The target is a small EDRK-rich factor-like N-terminal domain-containing protein from Flavilitoribacter nigricans: MAASAQTATPKVADRQVNQQKRIIKGAKDGEVSKKEAVRLERQQKRINRSKKRAKADGEVTKKERAKLHARQNKASRNIKRAKKNNN

The starting binder was this nanobody: QVQLQESGGGLVQPGGSLTLSCAASGYVFFLYAMGWFRQAPGKENEGVAAIGAVEGDTTYADSVKGRFTISRDNAKDTVYLRMNSLKPEDTAIYYCASPYFLSLDPSEYQYWGQGTQVTVSS

A model of the two together, with the target as the first chain:
Amino acid sequence: MAASAQTATPKVADRQVNQQKRIIKGAKDGEVSKKEAVRLERQQKRINRSKKRAKADGEVTKKERAKLHARQNKASRNIKRAKKNNN
Amino acid sequence: QVQLQESGGGLVQPGGSLTLSCAASGYVFFLYAMGWFRQAPGKENEGVAAIGAVEGDTTYADSVKGRFTISRDNAKDTVYLRMNSLKPEDTAIYYCASPYFLSLDPSEYQYWGQGTQVTVSS
Repeated sequence: MAASAQTATPKVADRQVNQQKRIIKGAKDGEVSKKEAVRLERQQKRINRSKKRAKADGEVTKKERAKLHARQNKASRNIKRAKKNNN
Repeated sequence: QVQLQESGGGLVQPGGSLTLSCAASGYVFFLYAMGWFRQAPGKENEGVAAIGAVEGDTTYADSVKGRFTISRDNAKDTVYLRMNSLKPEDTAIYYCASPYFLSLDPSEYQYWGQGTQVTVSS
């Protein structure tokens, strides 16, 4: 069902879940402060809104998908940095 | 280890009100979106209301807009559903659930409570 490449963003969605899990675990373990967790969560919400907008017009282009992954790449680096800053 | 426990269900007359509560444990609660779902006998599970992490942004099913209000208390790790102007068609088992992101789609939710019965009958 999610195999339709033109309307699905399964890799983006998997990364969203994985990044959210990283933020939650970091906060639970004390590696990510509450203030940092809020900032990271807001970034995830912006990515989710961008994903919804890209899907709302019925097709997700290669360019739109690449932009989402670029934003997720930056978010991944921000999560990693937040964990290092509090170790 | 994450647990969700609903309470506040019961029998109420049409036009009446109830407030459901959902207590969460084992959570970093403020980082989770929370949702209420309901299932009537012989019907599919449907999203009722959801509230987002951090900012507490909300979304509602069209069938409950203006009648139901979702809210959260991050200090008590609790989400609420205030239900006003109840109708017989609101009769269902109500479930509290938690996704990673704000949604009314039950397939995006991975933690679920046991349910609380709401019955609206004259």

The site lay on the target's helices, where hydrophobic residues such as Val17, Ile24 and Ala37 sit among many charged ones, including Lys21, Glu41 and Lys45. Residues are numbered sequentially along each chain, without an antibody numbering scheme. All structures and outcomes here were computed from models of the interface rather than measured. Each variant was built on, and compared with, the best design so far, called the template.

## L31W

The binder's Leu31, in CDR1, touched the target's Ile24, Ala37 and Glu41, and its backbone hydrogen-bonded to Gln20. With tryptophan there, predicted affinity was far lower. No reliable binding mode emerged, perhaps because the indole was too bulky.

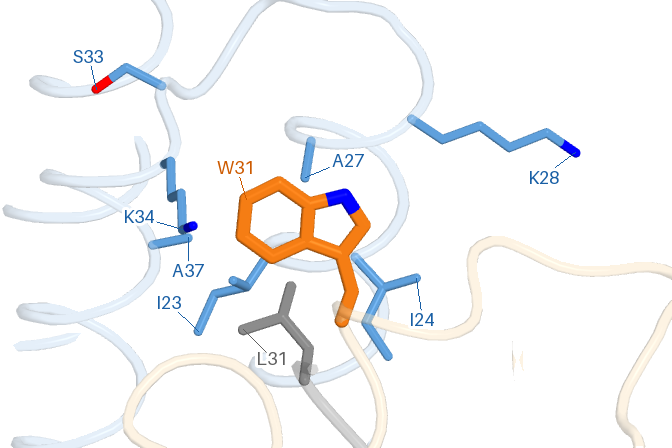
L31W near the target's Ile24, Ala27 and Ala37, with the old side chain gray, the new one orange and target residues blue. Here and below, any dashes link polar atoms that lie close in one sampled model; the text counts only contacts that most of the models share.

## Y32P, E55D and D105G

The binder's Tyr32 lay against the target's Ile24, Glu55 formed salt bridges with Arg42 and Lys45, and Asp105 had no lasting contact. The variant scored far below the template and could not be placed with confidence. Proline may have distorted CDR1, but the three effects could not be separated.

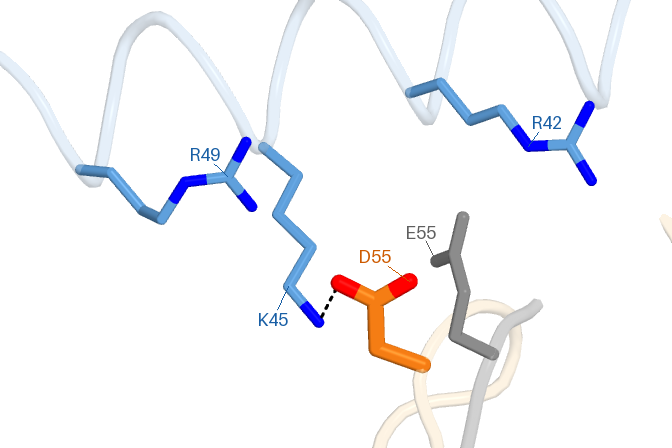
E55D beside the target's Arg42, Lys45 and Arg49.

## Y100D

In CDR3, Tyr100 rested on the target's Val17, Gln20, Lys21 and Ile24. Aspartate came out far behind in the prediction, with no dependable pose. A short, charged side chain probably could not cover this largely nonpolar patch, even with a lysine nearby.

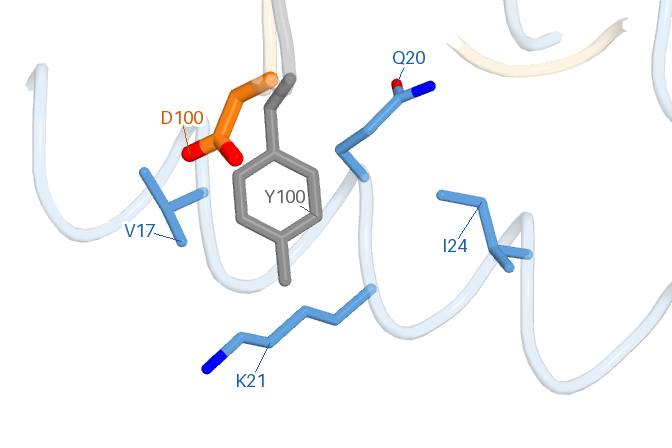
Y100D laid onto the template's pose, with the target's Val17, Gln20, Lys21 and Ile24.

## V28Y, F30D and F101L

The binder's Val28 touched the target's Lys28, Phe30 covered Lys34, Ala37 and Val38, and Phe101 met Gln16, Gln20 and Gln44. This combination was far inferior by the score, and its placement was uncertain. Losing two aromatic rings was a plausible cause, though no mutation was isolated.

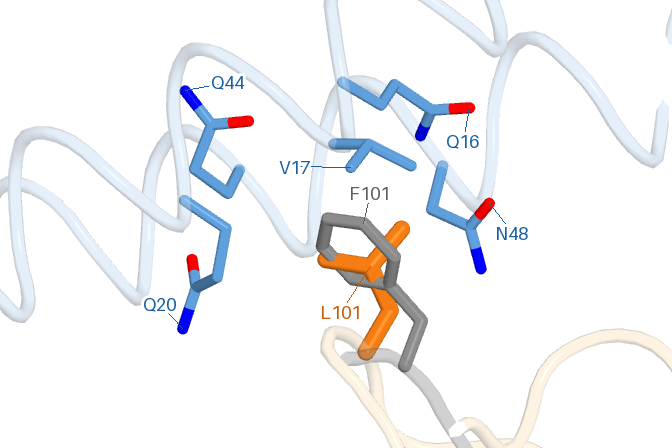
F101L among the target's Gln16, Gln20, Gln44 and Asn48.

## L31P

This mutation returned to Leu31, the binder's contact with Gln20, Ile24, Ala37 and Glu41. Predicted affinity fell sharply, and no convincing complex formed. Proline lacks leucine's reach, restricts the backbone and has no amide hydrogen, any of which could have mattered.

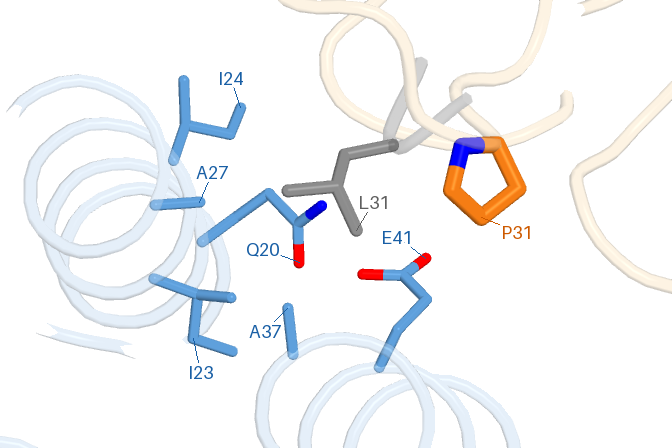
L31P laid onto the template's pose, near the target's Gln20, Ile24, Ala37 and Glu41.

## F30Y, E55H and F101D

These mutations changed the ring on the target's Lys34, Ala37 and Val38, the acid paired with Arg42 and Lys45, and the ring on Gln16, Gln20 and Gln44. The variant scored far below the template, without a trustworthy pose. Giving up the acid at 55 or the ring at 101 could have been responsible.

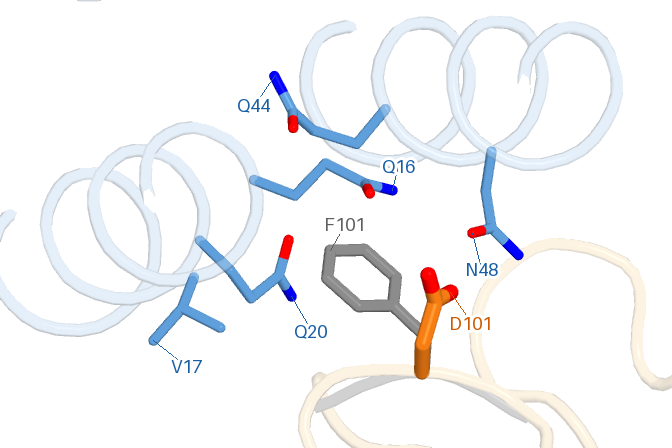
F101D laid onto the template's pose, near the target's Gln16, Gln20 and Gln44.

## Y100F

Tyr100, on the target's Val17, Gln20, Lys21 and Ile24, lost only its hydroxyl. Predicted affinity was higher, and this variant became the template. Phe100 kept the same partners, suggesting that the ring did the packing, although the contacts did not explain the gain.

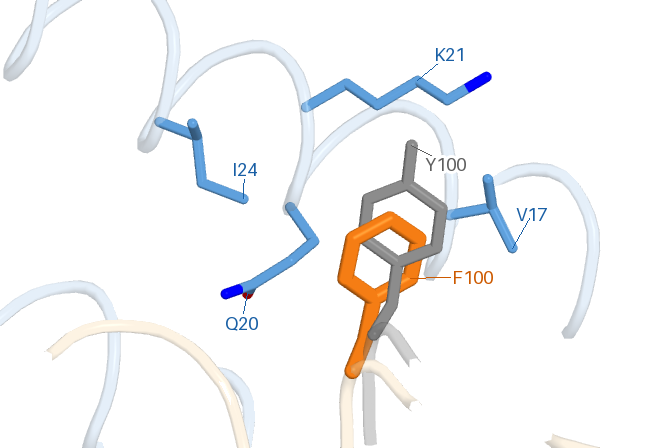
Y100F against the target's Val17, Gln20, Lys21 and Ile24.

## F30I

The binder's Phe30 spanned the target's Lys34, Ala37 and Val38. Isoleucine came out behind in the prediction. It held no consistent contact, so hydrophobicity alone was apparently insufficient without the ring's reach.

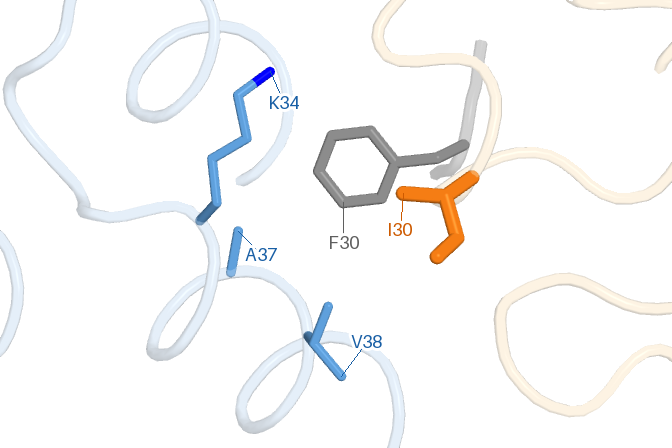
F30I facing the target's Lys34, Ala37 and Val38.

## L31A, G52R and F100L

The binder's Leu31 and Phe100 both pressed on the target's Ile24 and nearby residues, while Gly52 only grazed Lys45. The variant was far inferior by the score and lacked a credible pose. It shrank two central side chains and put a positive charge near a lysine, and either could have hurt.

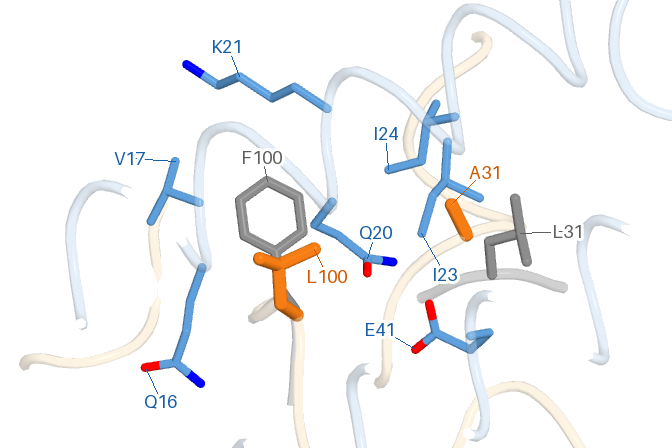
L31A and F100L laid onto the template's pose, near the target's Val17, Gln20, Ile24 and Glu41.

## A53M

In CDR2, Ala53 touched the target's Glu41 and made a backbone hydrogen bond to Lys45. Methionine gave a much lower predicted affinity. It kept those contacts and added packing on Lys45, but Val28 left the target's Lys28, and the backbone bonds from Leu31 to Gln20 and Leu102 to Lys52 disappeared. The longer side chain probably nudged the binder out of position.

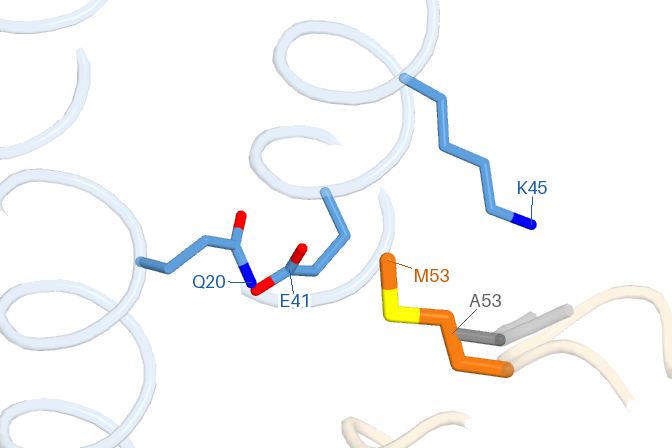
A53M beside the target's Gln20, Glu41 and Lys45.

## L102F

The binder's Leu102 reached the target through a backbone hydrogen bond to Lys52. With phenylalanine, the variant scored far below the template. The bond survived, leaving the drop unexplained by the contacts.

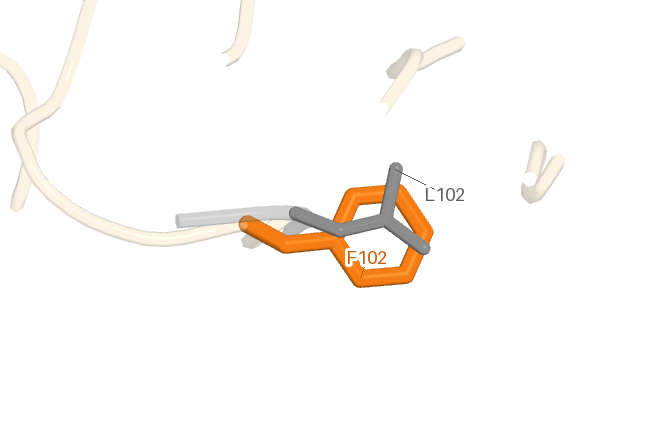
L102F, with no target residue close enough to be drawn.

## V28Q

Val28, in CDR1, leaned on the target's Lys28. Glutamine came out far behind in the prediction. It merely brushed Lys21, while the binder's Phe30 lost Ala37 and Ala53 lost Glu41. The compact valine may have helped seat the neighboring contacts.

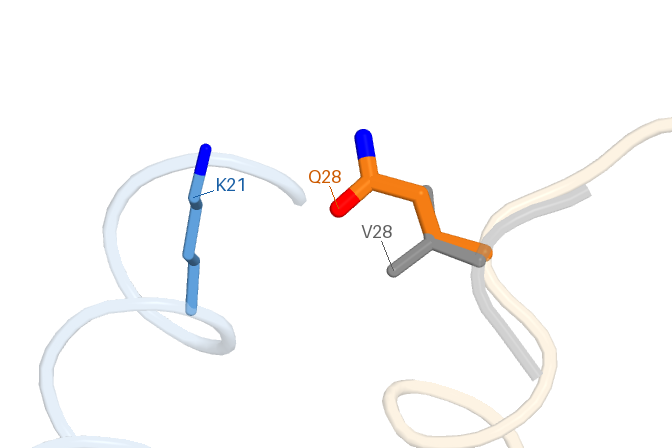
V28Q near the target's Lys21, with the old binder laid onto the new pose.

## E55D

This time the binder's Glu55, paired with the target's Arg42 and Lys45, was shortened on its own. The variant was superior by the score and became the template. Asp55 kept both salt bridges, perhaps at a smaller cost in side-chain freedom. The earlier triple containing E55D had therefore probably suffered from its other mutations.

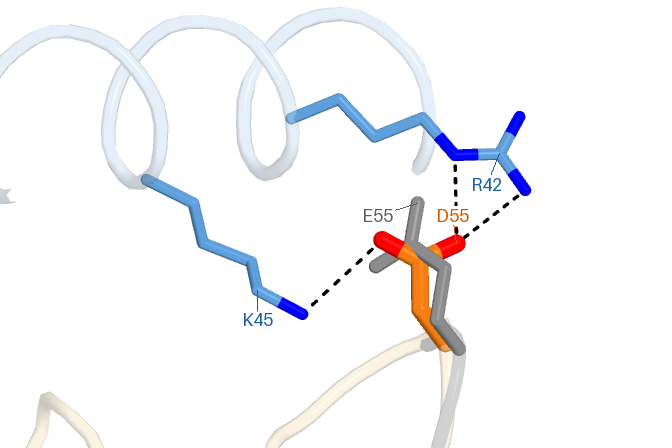
E55D with the target's Arg42 and Lys45.

## V54T, F101G and L102S

The binder's Val54 touched the target's Val38, Glu41 and Arg42, Phe101 lay on Gln16, Gln20, Gln44 and Asn48, and Leu102's backbone bonded to Lys52. Predicted affinity was far lower, and the binding mode was unresolved. The combined loss of hydrophobic surface was a likely cause.

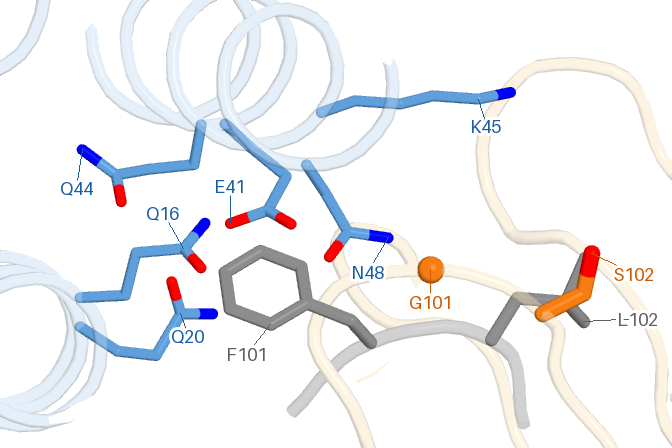
F101G and L102S near the target's Gln16, Gln20, Gln44 and Asn48.

## P99A, F100Y and F101Y

In CDR3, Pro99 had no lasting contact, Phe100 covered the target's Val17, Gln20, Lys21 and Ile24, and Phe101 met Gln16, Gln20, Gln44 and Asn48. The variant came out ahead in the prediction and became the template.

Ala99 still made no steady contact, and the restored Tyr100 kept the same partners. Tyr101 held Gln16 and Asn48 but traded Gln20 and Gln44 for Val17. Elsewhere, the binder's Leu31 gained Ile23 and Asp57 formed a salt bridge with Arg49, while Phe30 lost Val38, Leu31 lost Glu41 and Val54 lost Arg42. The binder seemed to have resettled, and no single mutation could be credited.

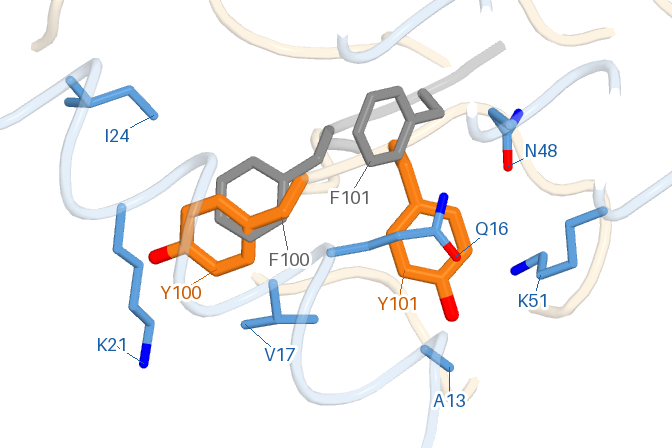
F100Y and F101Y with the target's Gln16, Val17, Lys21, Ile24 and Asn48.

## A53G

The methyl group of the binder's Ala53 sat against the target's Glu41. Without it, the variant scored far below the template. Gly53 had no stable contact, though Leu31 regained Glu41 and Val54 regained Arg42. Taken with A53M, this suggested a snug spot that alanine filled well, and glycine may also have loosened the loop.

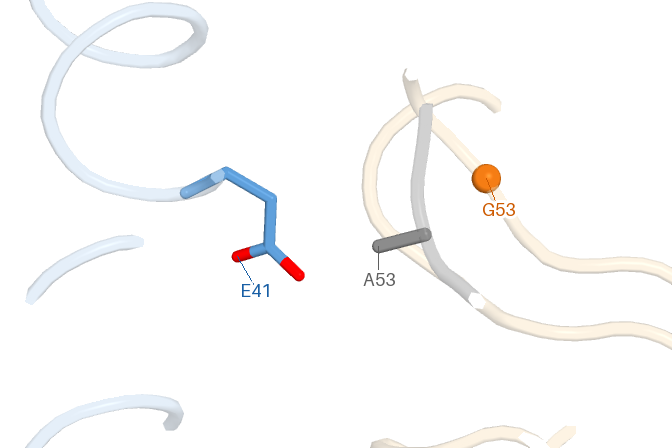
A53G next to the target's Glu41.

## F30Y

The binder's Phe30 now touched the target's Lys34 and Ala37. Adding a hydroxyl left predicted affinity about the same, and the template was retained. Tyr30 kept both contacts, consistent with the ring being what mattered.

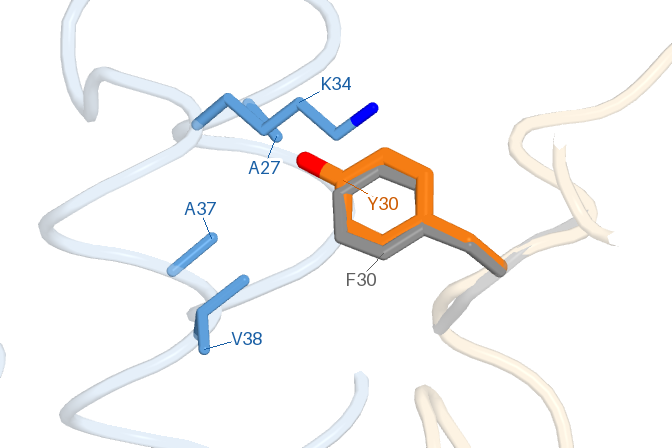
F30Y near the target's Ala27, Lys34, Ala37 and Val38.

## T59R

Thr59, in CDR2, made only glancing contact with the target's Lys52. Arginine was far inferior by the score. Its positive charge ended up close to that lysine, making repulsion the likely reason.

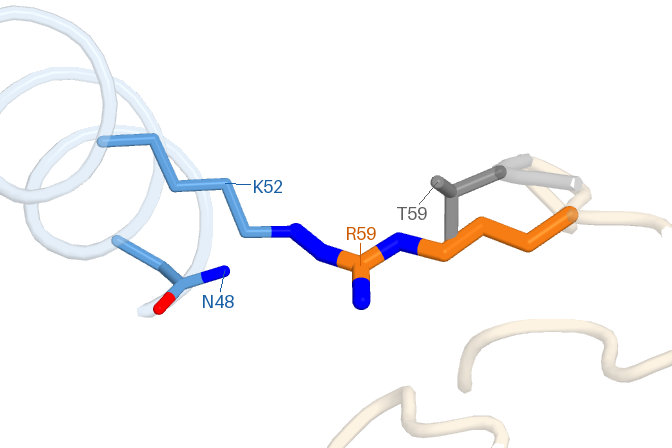
T59R near the target's Asn48 and Lys52.

## The final design

The best design overall came from the P99A, F100Y and F101Y variant: QVQLQESGGGLVQPGGSLTLSCAASGYVFFLYAMGWFRQAPGKENEGVAAIGAVDGDTTYADSVKGRFTISRDNAKDTVYLRMNSLKPEDTAIYYCASAYYLSLDPSEYQYWGQGTQVTVSS

It differed from the start by E55D, P99A and F101Y, since position 100 had returned to tyrosine. Its predicted affinity was far higher than the starting nanobody's, and its interface was modelled with confidence.

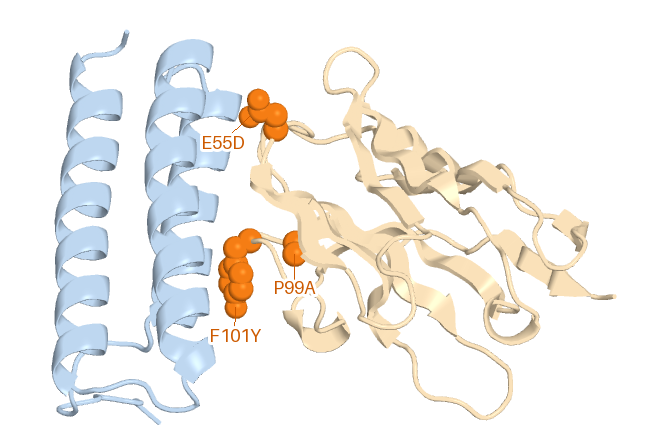
The final complex, with the target pale blue, the binder pale orange and side chains that differ from the start as orange spheres.

## What this target wants

The predictions favor a hydrophobic center around the target's Ile24, formed by the binder's Leu31, Tyr32 and an aromatic ring at 100, with Leu31's backbone bonded to Gln20. They also favor phenylalanine or tyrosine at 30, against Lys34 and Ala37. Every template kept a ring at 101, finally a tyrosine on Gln16, Val17 and Asn48, though that position was never changed alone.

Compact nonpolar residues suited the flanks, with Val28 on the target's Lys28, Ala53 on Glu41 and Val54 on Val38 and Glu41. Acids in CDR2 complemented the nearby basic residues. Aspartate scored above glutamate at 55, although the salt bridge evident in the final model ran from Asp57 to Arg49.

The predictions argue against tryptophan or proline at 31, aspartate at 100, isoleucine at 30, glutamine at 28, phenylalanine at 102, growing or shrinking Ala53, and a positive charge near the target's Lys52.